# A helical minibinder against a MarR-type protein

The surface this minibinder covers lies along a helix near the C-terminus of its target, an HTH marR-type domain-containing protein from Paenibacillaceae. Leucine and valine side chains sit there among glutamines, and the binder lays its second and third helices across them.

Target sequence: MKEVSTISTCHTEDLLYLLMHLNKHIATRFERCAGVSPNRLELLCKLTGGEISQSDLQKAVSIDPAAVTRHVQQLEAEGILLRTRCENDNRITLVQLTEAGKSKVAAFKAEKDQFMEKLQADLTESERLVLVQALQKLNSQIQQMKEPGKTN

Starting binder sequence: SDEEIDELMRRLEEAVKASGDEWKESLAEYLISVVRKARKSGAPDAPFLIEKAREIMEQTLKQIASQ

All structures here are models, and every effect on binding is predicted from them rather than measured. Each variant is compared with the working design, the best so far, and its changes are kept only if it ranks higher. Residues numbered above 67 belong to the target; the rest are the binder's unless stated otherwise.

## The surface around target Leu129

With aspartate in place of Val34, predicted affinity falls. Val34, on the second helix, rests against Leu129, and the variant cannot be placed reliably on the target. A likely reason is that a carboxylate loses hydration beside a leucine and gets nothing in return.

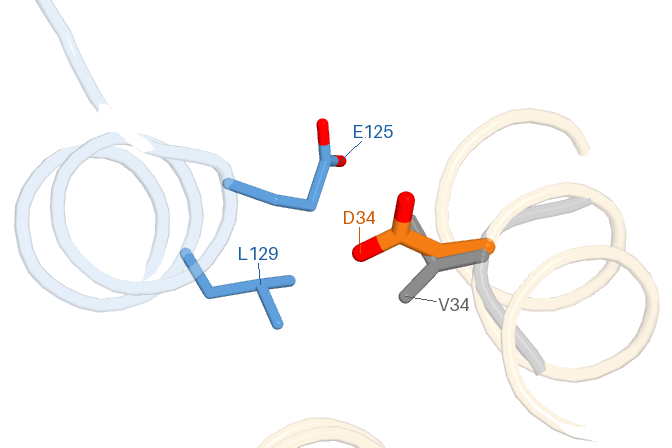
Aspartate (orange) in place of Val34 (gray), overlaid on the earlier complex, with target Glu125 and Leu129 in blue. Throughout, dashed lines are the polar contacts of just the one model drawn; the discussion ignores those that don't recur across predictions.

Tryptophan in place of Lys52 leaves predicted affinity about the same. The lysine, on the third helix, touches Leu129 and hydrogen-bonds to Gln133. Tryptophan gives up that bond but covers Ser126, Leu129 and Val130. Elsewhere, Ile56 leaves Leu129, and Lys37 pairs with Glu125 while nearing the like-charged Arg128. Gains and losses appear to cancel.

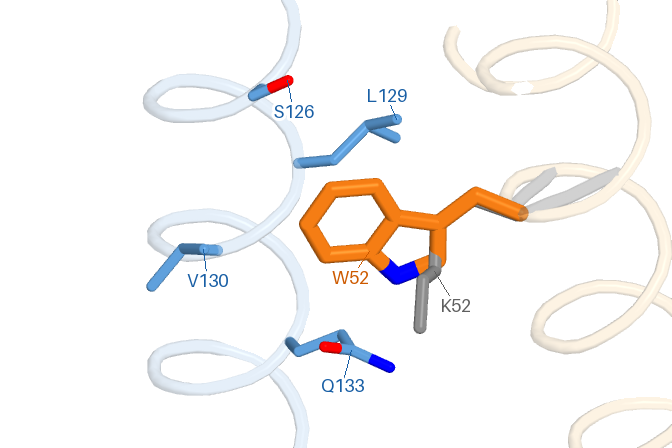
Tryptophan in place of Lys52 near target Ser126, Leu129, Val130 and Gln133, with the old binder overlaid on the new complex.

A variant puts glutamate in place of Lys24, histidine in place of Leu27, glutamine in place of Leu31 and methionine in place of Ala53, and predicted affinity falls. Leu27 originally lies against Gln136, while Lys24 grazes Gln143 and the other two graze Leu129. No dependable complex emerges. Making two leucines polar may contribute, but the changes cannot be separated.

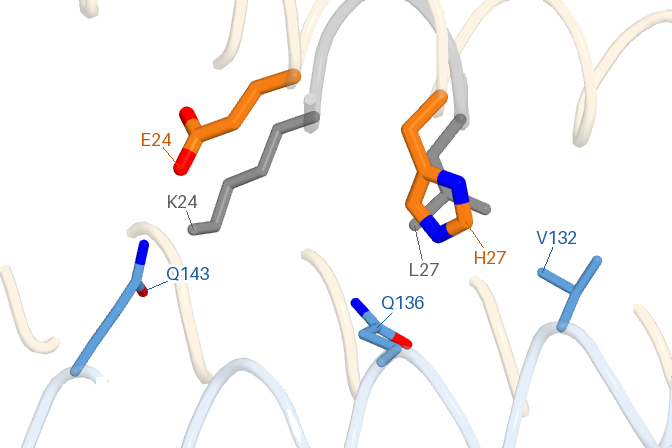
Histidine in place of Leu27 and glutamate in place of Lys24, overlaid on the earlier complex, with target Val132, Gln136 and Gln143.

With phenylalanine in place of both Leu27 and Tyr30, proline in place of Leu31 and serine in place of Glu55, predicted affinity holds roughly steady. Phe27 adds Val132 to its Gln136 contact, Phe30 extends from Val132 to Glu125, Arg128 and Leu129, and Ser55 hydrogen-bonds to Gln133. However, Trp23 leaves Leu135 and Gln63 loses its bond to Gln136. Such losses, and the strain of proline within a helix, may offset the broader packing.

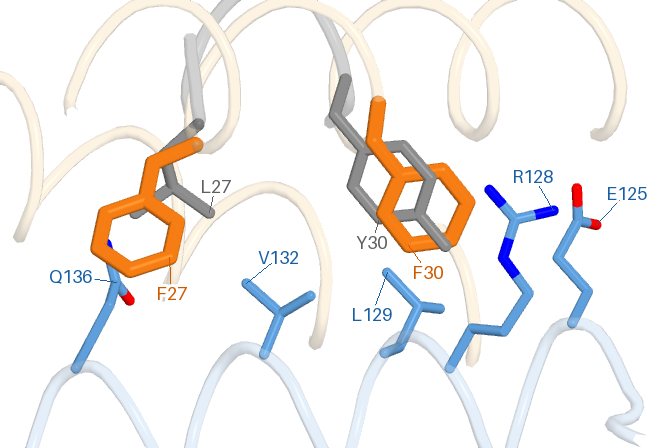
Phenylalanine in place of Tyr30 and Leu27, with target Glu125, Arg128, Leu129, Val132 and Gln136.

Valine in place of Leu49 makes little difference to predicted affinity. Leucine reaches from the third helix to Glu125, Ser126 and Leu129, whereas the shorter valine only brushes Glu125 and Leu129. Close packing here seems dispensable.

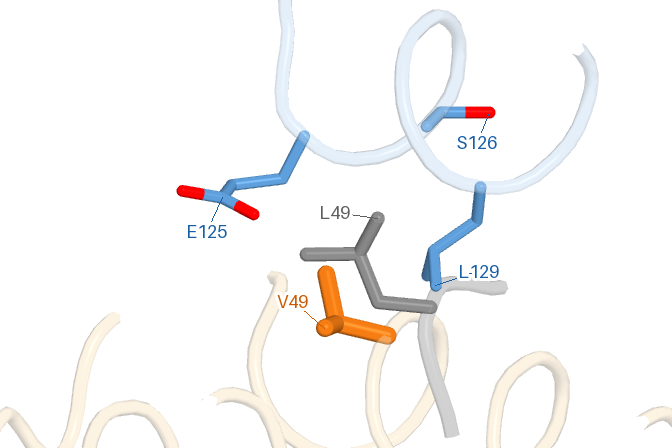
Valine in place of Leu49, with target Glu125, Ser126 and Leu129.

Phenylalanine in place of Tyr30, glycine in place of Phe48 and leucine in place of both Lys52 and Gln59 together make predicted affinity fall. They remove the ring that meets Ser126 and the polar groups with which Lys52 and Gln59 bond to Gln133. Glycine may also loosen the third helix, but the variant's placement is too uncertain to reveal a cause.

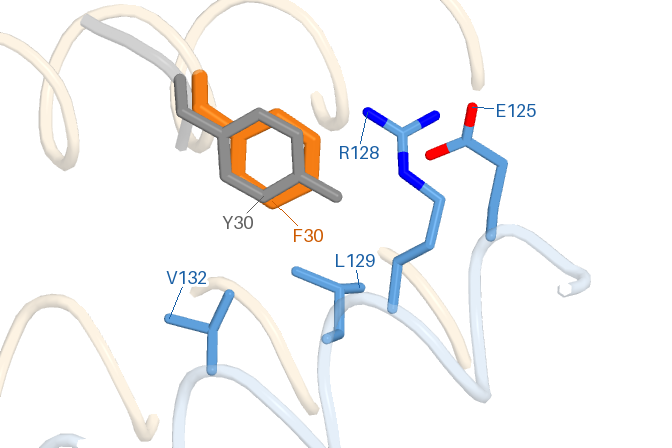
Phenylalanine in place of Tyr30, with target Glu125, Arg128, Leu129 and Val132.

With proline in place of Asp21, aspartate in place of Leu27 and arginine in place of both Tyr30 and Lys52, predicted affinity falls sharply. Asp21, in a loop, only skims Gln143, but Leu27, Tyr30 and Lys52 lie against Gln136, Val132 and Leu129 respectively. The variant has no trustworthy bound arrangement, plausibly because charges now occupy the packing positions 27 and 30.

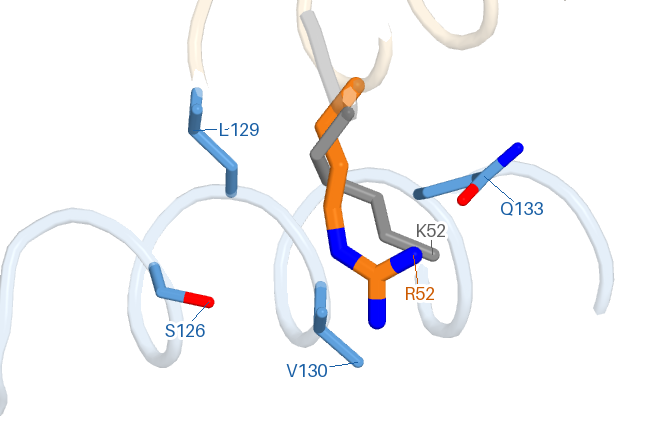
Arginine in place of Lys52, with target Ser126, Leu129, Val130 and Gln133.

## The third helix and the start of the second

With methionine in place of Gln59, predicted affinity rises. The glutamine hydrogen-bonds to Gln133; methionine instead lies along Gln136 and Lys137, whose methylene groups probably suit a flexible nonpolar neighbour. Glu55 takes up a bond to Gln133 and Ile56 gains Val132, although Trp23, Leu27 and Tyr30 lose packing on the same target helix. This variant becomes the working design.

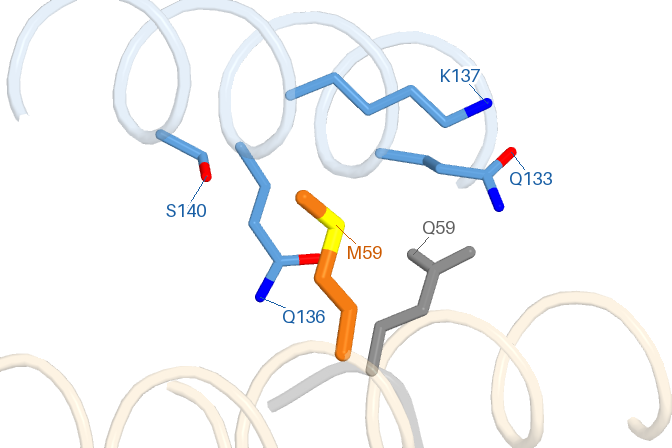
Methionine in place of Gln59, with target Gln133, Gln136, Lys137 and Ser140.

Tyrosine in place of Glu22 makes predicted affinity rise again. At the start of the second helix, glutamate forms a salt bridge with target Lys46. Tyrosine trades this for packing against target Cys45, Phe108 and Lys109, while Trp23 and Ser26 engage Lys112. Burying a ring is probably worth more here than an ion pair that must compete with water. The change is kept.

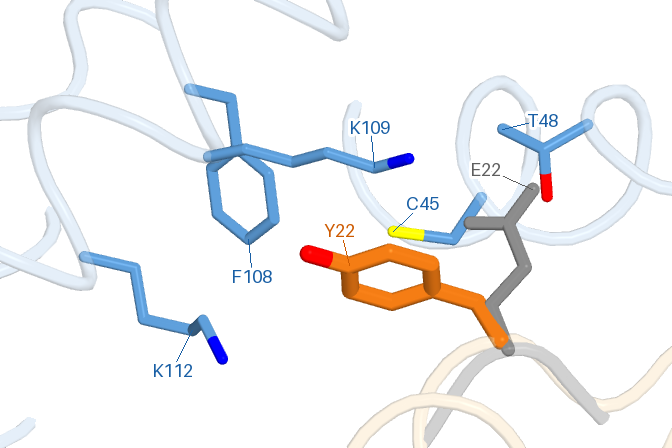
Tyrosine in place of Glu22 near target Cys45, Phe108, Lys109 and Lys112, with the old binder overlaid on the new complex.

With serine in place of Asp21, predicted affinity is essentially unchanged. The loop aspartate has no lasting partner, and serine merely grazes target Lys46. Trp23 and Ser26 let go of Lys112, which suggests that those contacts matter little.

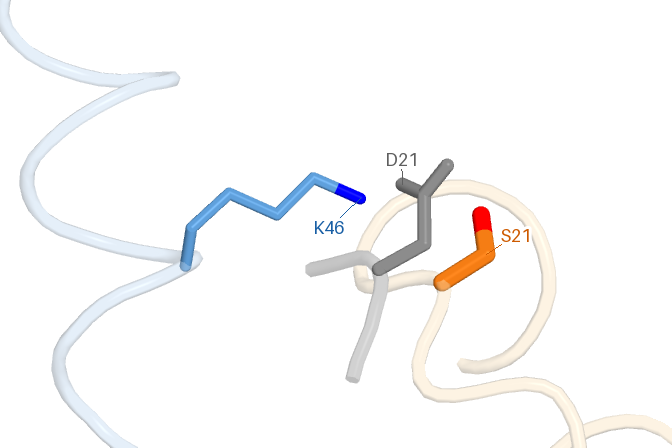
Serine in place of Asp21, with target Lys46.

A variant combines serine in place of Tyr22, glutamate in place of both Ser26 and Met59, and glutamine in place of Ile56; predicted affinity falls steeply. The binder shifts, Ser22 loses the ring's packing, Glu26 finds no partner and Glu59 hardly reaches Gln136. Gln56 bonds to the backbone of Leu129 but loses isoleucine's packing on Leu129 and Val132. The combined loss of nonpolar contact is the likely cost.

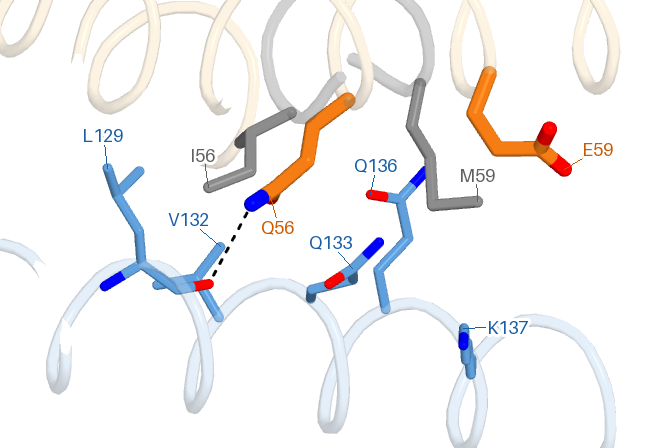
Glutamine in place of Ile56 and glutamate in place of Met59, with target Leu129, Val132, Gln133, Gln136 and Lys137.

Leucine in place of Met59 keeps predicted affinity about level. It covers Gln136 and Lys137 as methionine does, and Gln63 gains a hydrogen bond to Ser140. Nonpolar bulk, more than sulfur, seems to be what counts. Methionine stays.

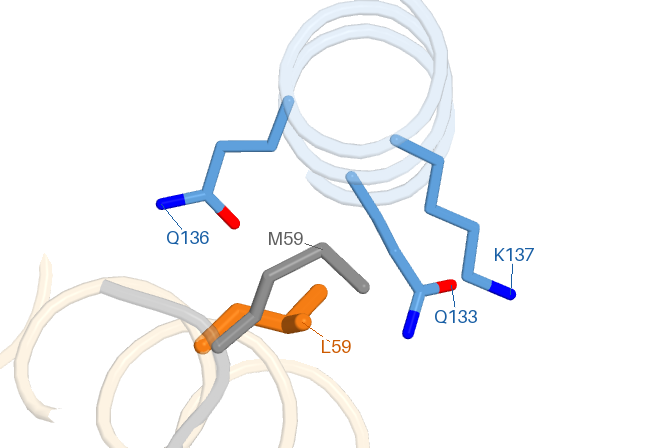
Leucine in place of Met59, with target Gln133, Gln136 and Lys137.

With phenylalanine in place of both Tyr22 and Tyr30, and methionine in place of both Leu31 and Ile56, predicted affinity falls a long way. The binder moves: Phe22 meets target Glu42 instead of the tyrosine's partners, Phe30 lacks the hydrogen bond that Tyr30 now makes to Glu125, and Met31 has no stable contact. Met56 retains isoleucine's partners. Conservative changes can apparently add up to a poor fit, though none can be blamed alone.

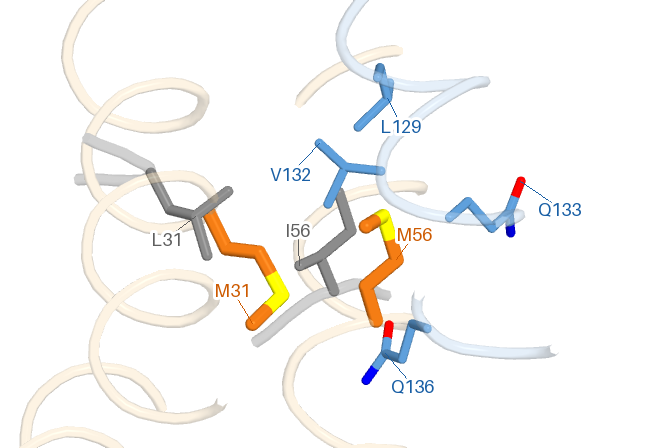
Methionine in place of Ile56 and Leu31, with target Leu129, Val132, Gln133 and Gln136.

Serine in place of Thr60 has no clear effect on predicted affinity. Both residues hydrogen-bond to Gln136 from the third helix, so threonine's methyl group seems unimportant. New contacts from Leu27 to Val132 and from the Ile56 backbone to Gln136 bring no evident advantage.

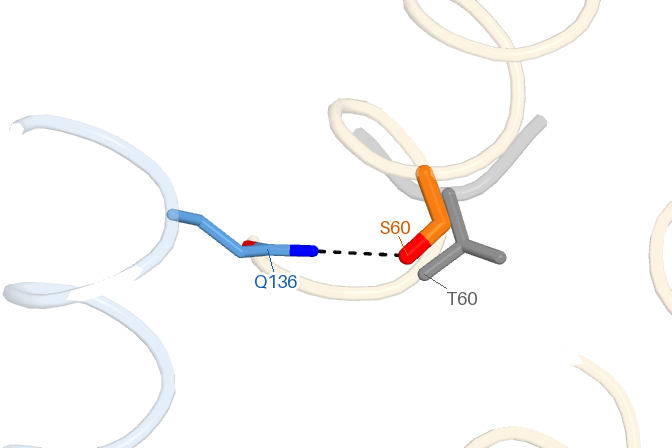
Serine in place of Thr60, with target Gln136.

Given arginine in place of Glu7, tyrosine in place of Trp23, alanine in place of Leu49 and isoleucine in place of Lys52, predicted affinity falls. Position 7 makes no lasting contact either way. Tyr23 meets target Ser62 instead of target Cys45, Phe108 and Lys112, Ala49 scarcely reaches Leu129, and Ile52 keeps its packing but cannot bond to Gln133. Several modest losses may be accumulating.

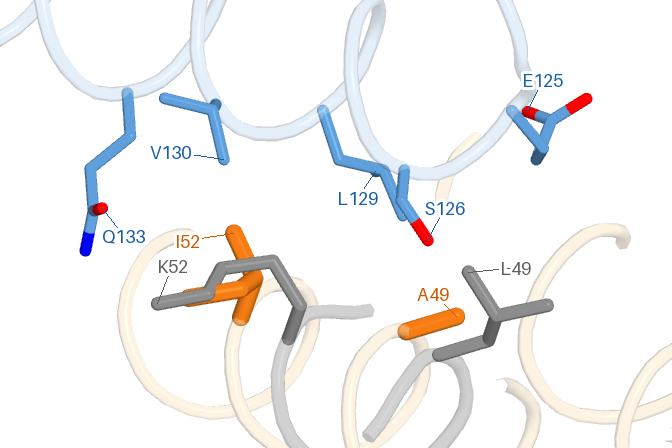
Isoleucine in place of Lys52 and alanine in place of Leu49, with target Glu125, Ser126, Leu129, Val130 and Gln133.

With leucine in place of both Ile5 and Trp23, phenylalanine in place of Tyr22 and glutamate in place of Ser26, predicted affinity rises. Positions 22 and 23 leave Phe108. Phe22 settles against target Glu42, Cys45 and Lys46 and makes a backbone-to-backbone hydrogen bond with target Ala60. Leu23 also meets target Glu42, and Glu25 forms a salt bridge with target Lys46. Leu5 and Glu26 have no regular partners, so the repacked patch is the likeliest explanation, though no change is isolated. All four enter the working design.

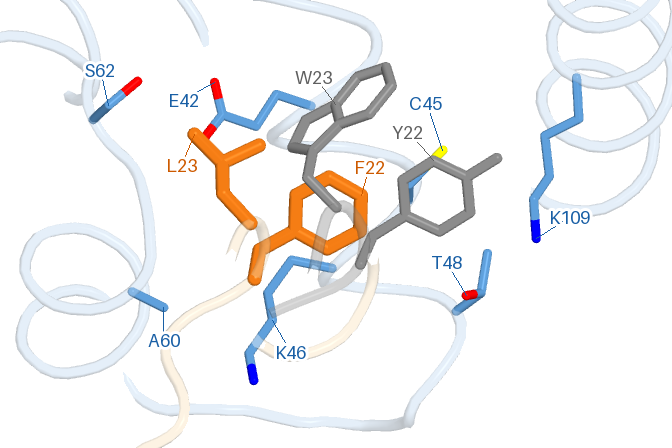
Phenylalanine in place of Tyr22 and leucine in place of Trp23, with target Glu42, Cys45, Lys46 and Ala60.

## Along the target helix from Ser126 to Gln136

Tyrosine in place of Phe48 leaves predicted affinity much as it is. Early in the third helix, phenylalanine touches Ser126 and Val130, while tyrosine keeps only Ser126. Either ring seems acceptable, and phenylalanine stays.

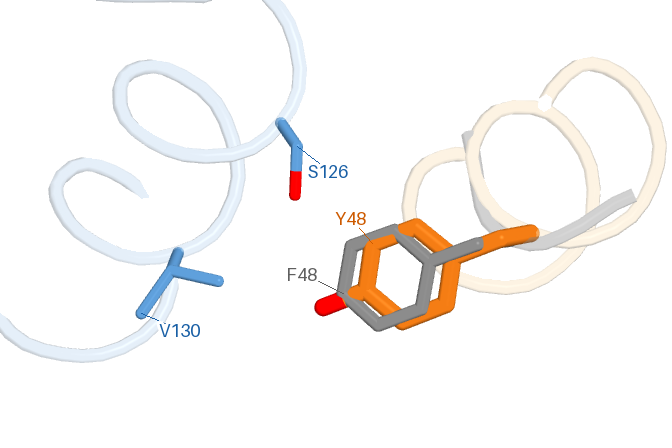
Tyrosine in place of Phe48, with target Ser126 and Val130.

With aspartate in place of Leu27, predicted affinity falls sharply. Leucine now only brushes Val132 and Gln136, so direct contact does not explain so large an effect. Aspartate finds no partner, and the neighbouring patch rearranges: Phe22 leaves target Glu42 and Lys46, and Gly20 loses its bond to that lysine, which pairs with Asp21. A charge here may disturb the second helix or its seating.

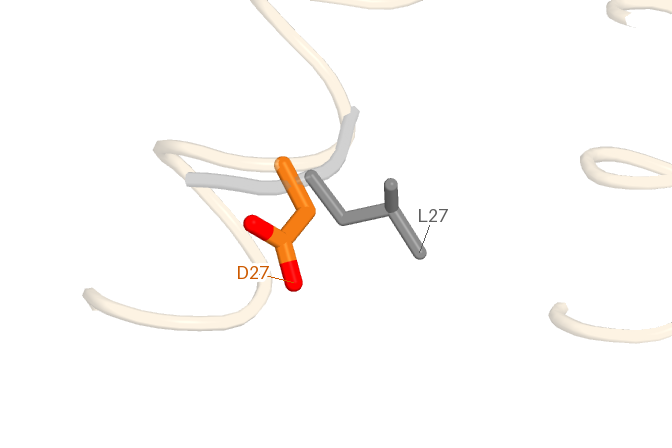
Aspartate in place of Leu27, with the old binder overlaid on the new complex and no target residue near enough to draw.

With phenylalanine in place of Leu27, tyrosine in place of Phe48, asparagine in place of Glu55 and lysine in place of Ile56, predicted affinity falls heavily. Glu55 ordinarily bonds to Gln133 and Ile56 nestles among Leu129, Val132 and Gln133; the variant's own contacts cannot be assigned. Tyr48 is tolerated alone and Phe27 in an earlier combination, so a buried charge at position 56 is the leading suspect.

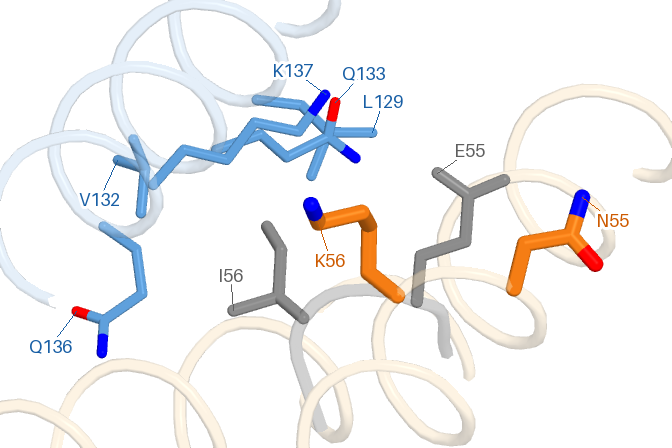
Lysine in place of Ile56 and asparagine in place of Glu55, with target Leu129, Val132, Gln133, Gln136 and Lys137.

## The whole interface

The best design carries leucine in place of Ile5 and Trp23, phenylalanine in place of Glu22, glutamate in place of Ser26 and methionine in place of Gln59. Its predicted affinity is far above that of the start, and its interface is modelled with confidence.

Final binder sequence: SDEELDELMRRLEEAVKASGDFLKEELAEYLISVVRKARKSGAPDAPFLIEKAREIMEMTLKQIASQ

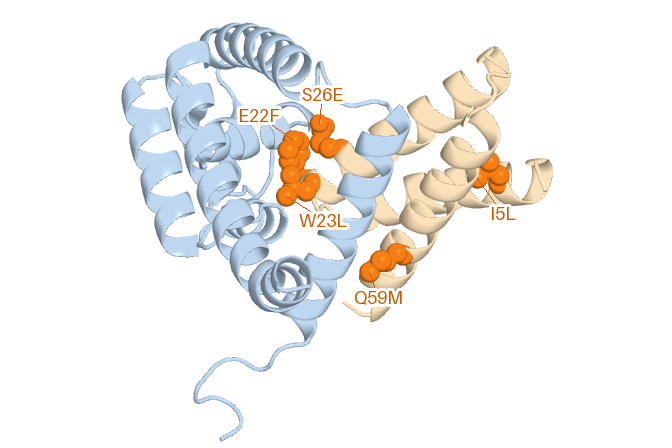
The final complex, with the target pale blue, the binder pale orange and side chains that differ from the start as orange spheres.

The predictions favor a binder that covers two patches. Along the target's C-terminal helix, Ile56 sits centrally, and Tyr30, Phe48, Leu49 and Lys52 pack around Ser126 and Leu129. Position 59 does best with methionine or leucine against Gln136 and Lys137. Hydrogen bonds run from Tyr30 to Glu125, from Lys52 and Glu55 to Gln133, and from Thr60 to Gln136. Positions 48, 49, 52 and 60 each tolerate the single change tried there.

At the patch formed by target Glu42, Cys45 and Lys46, the predictions favor an aromatic ring at position 22, with the best combination placing Phe22 beside Leu23 and pairing Glu25 with the target lysine. They disfavor aspartate at positions 27 and 34, even where the original contact looks minor. They also argue for keeping isoleucine at 56, since predicted affinity falls sharply in every variant that replaces it, although always alongside other changes.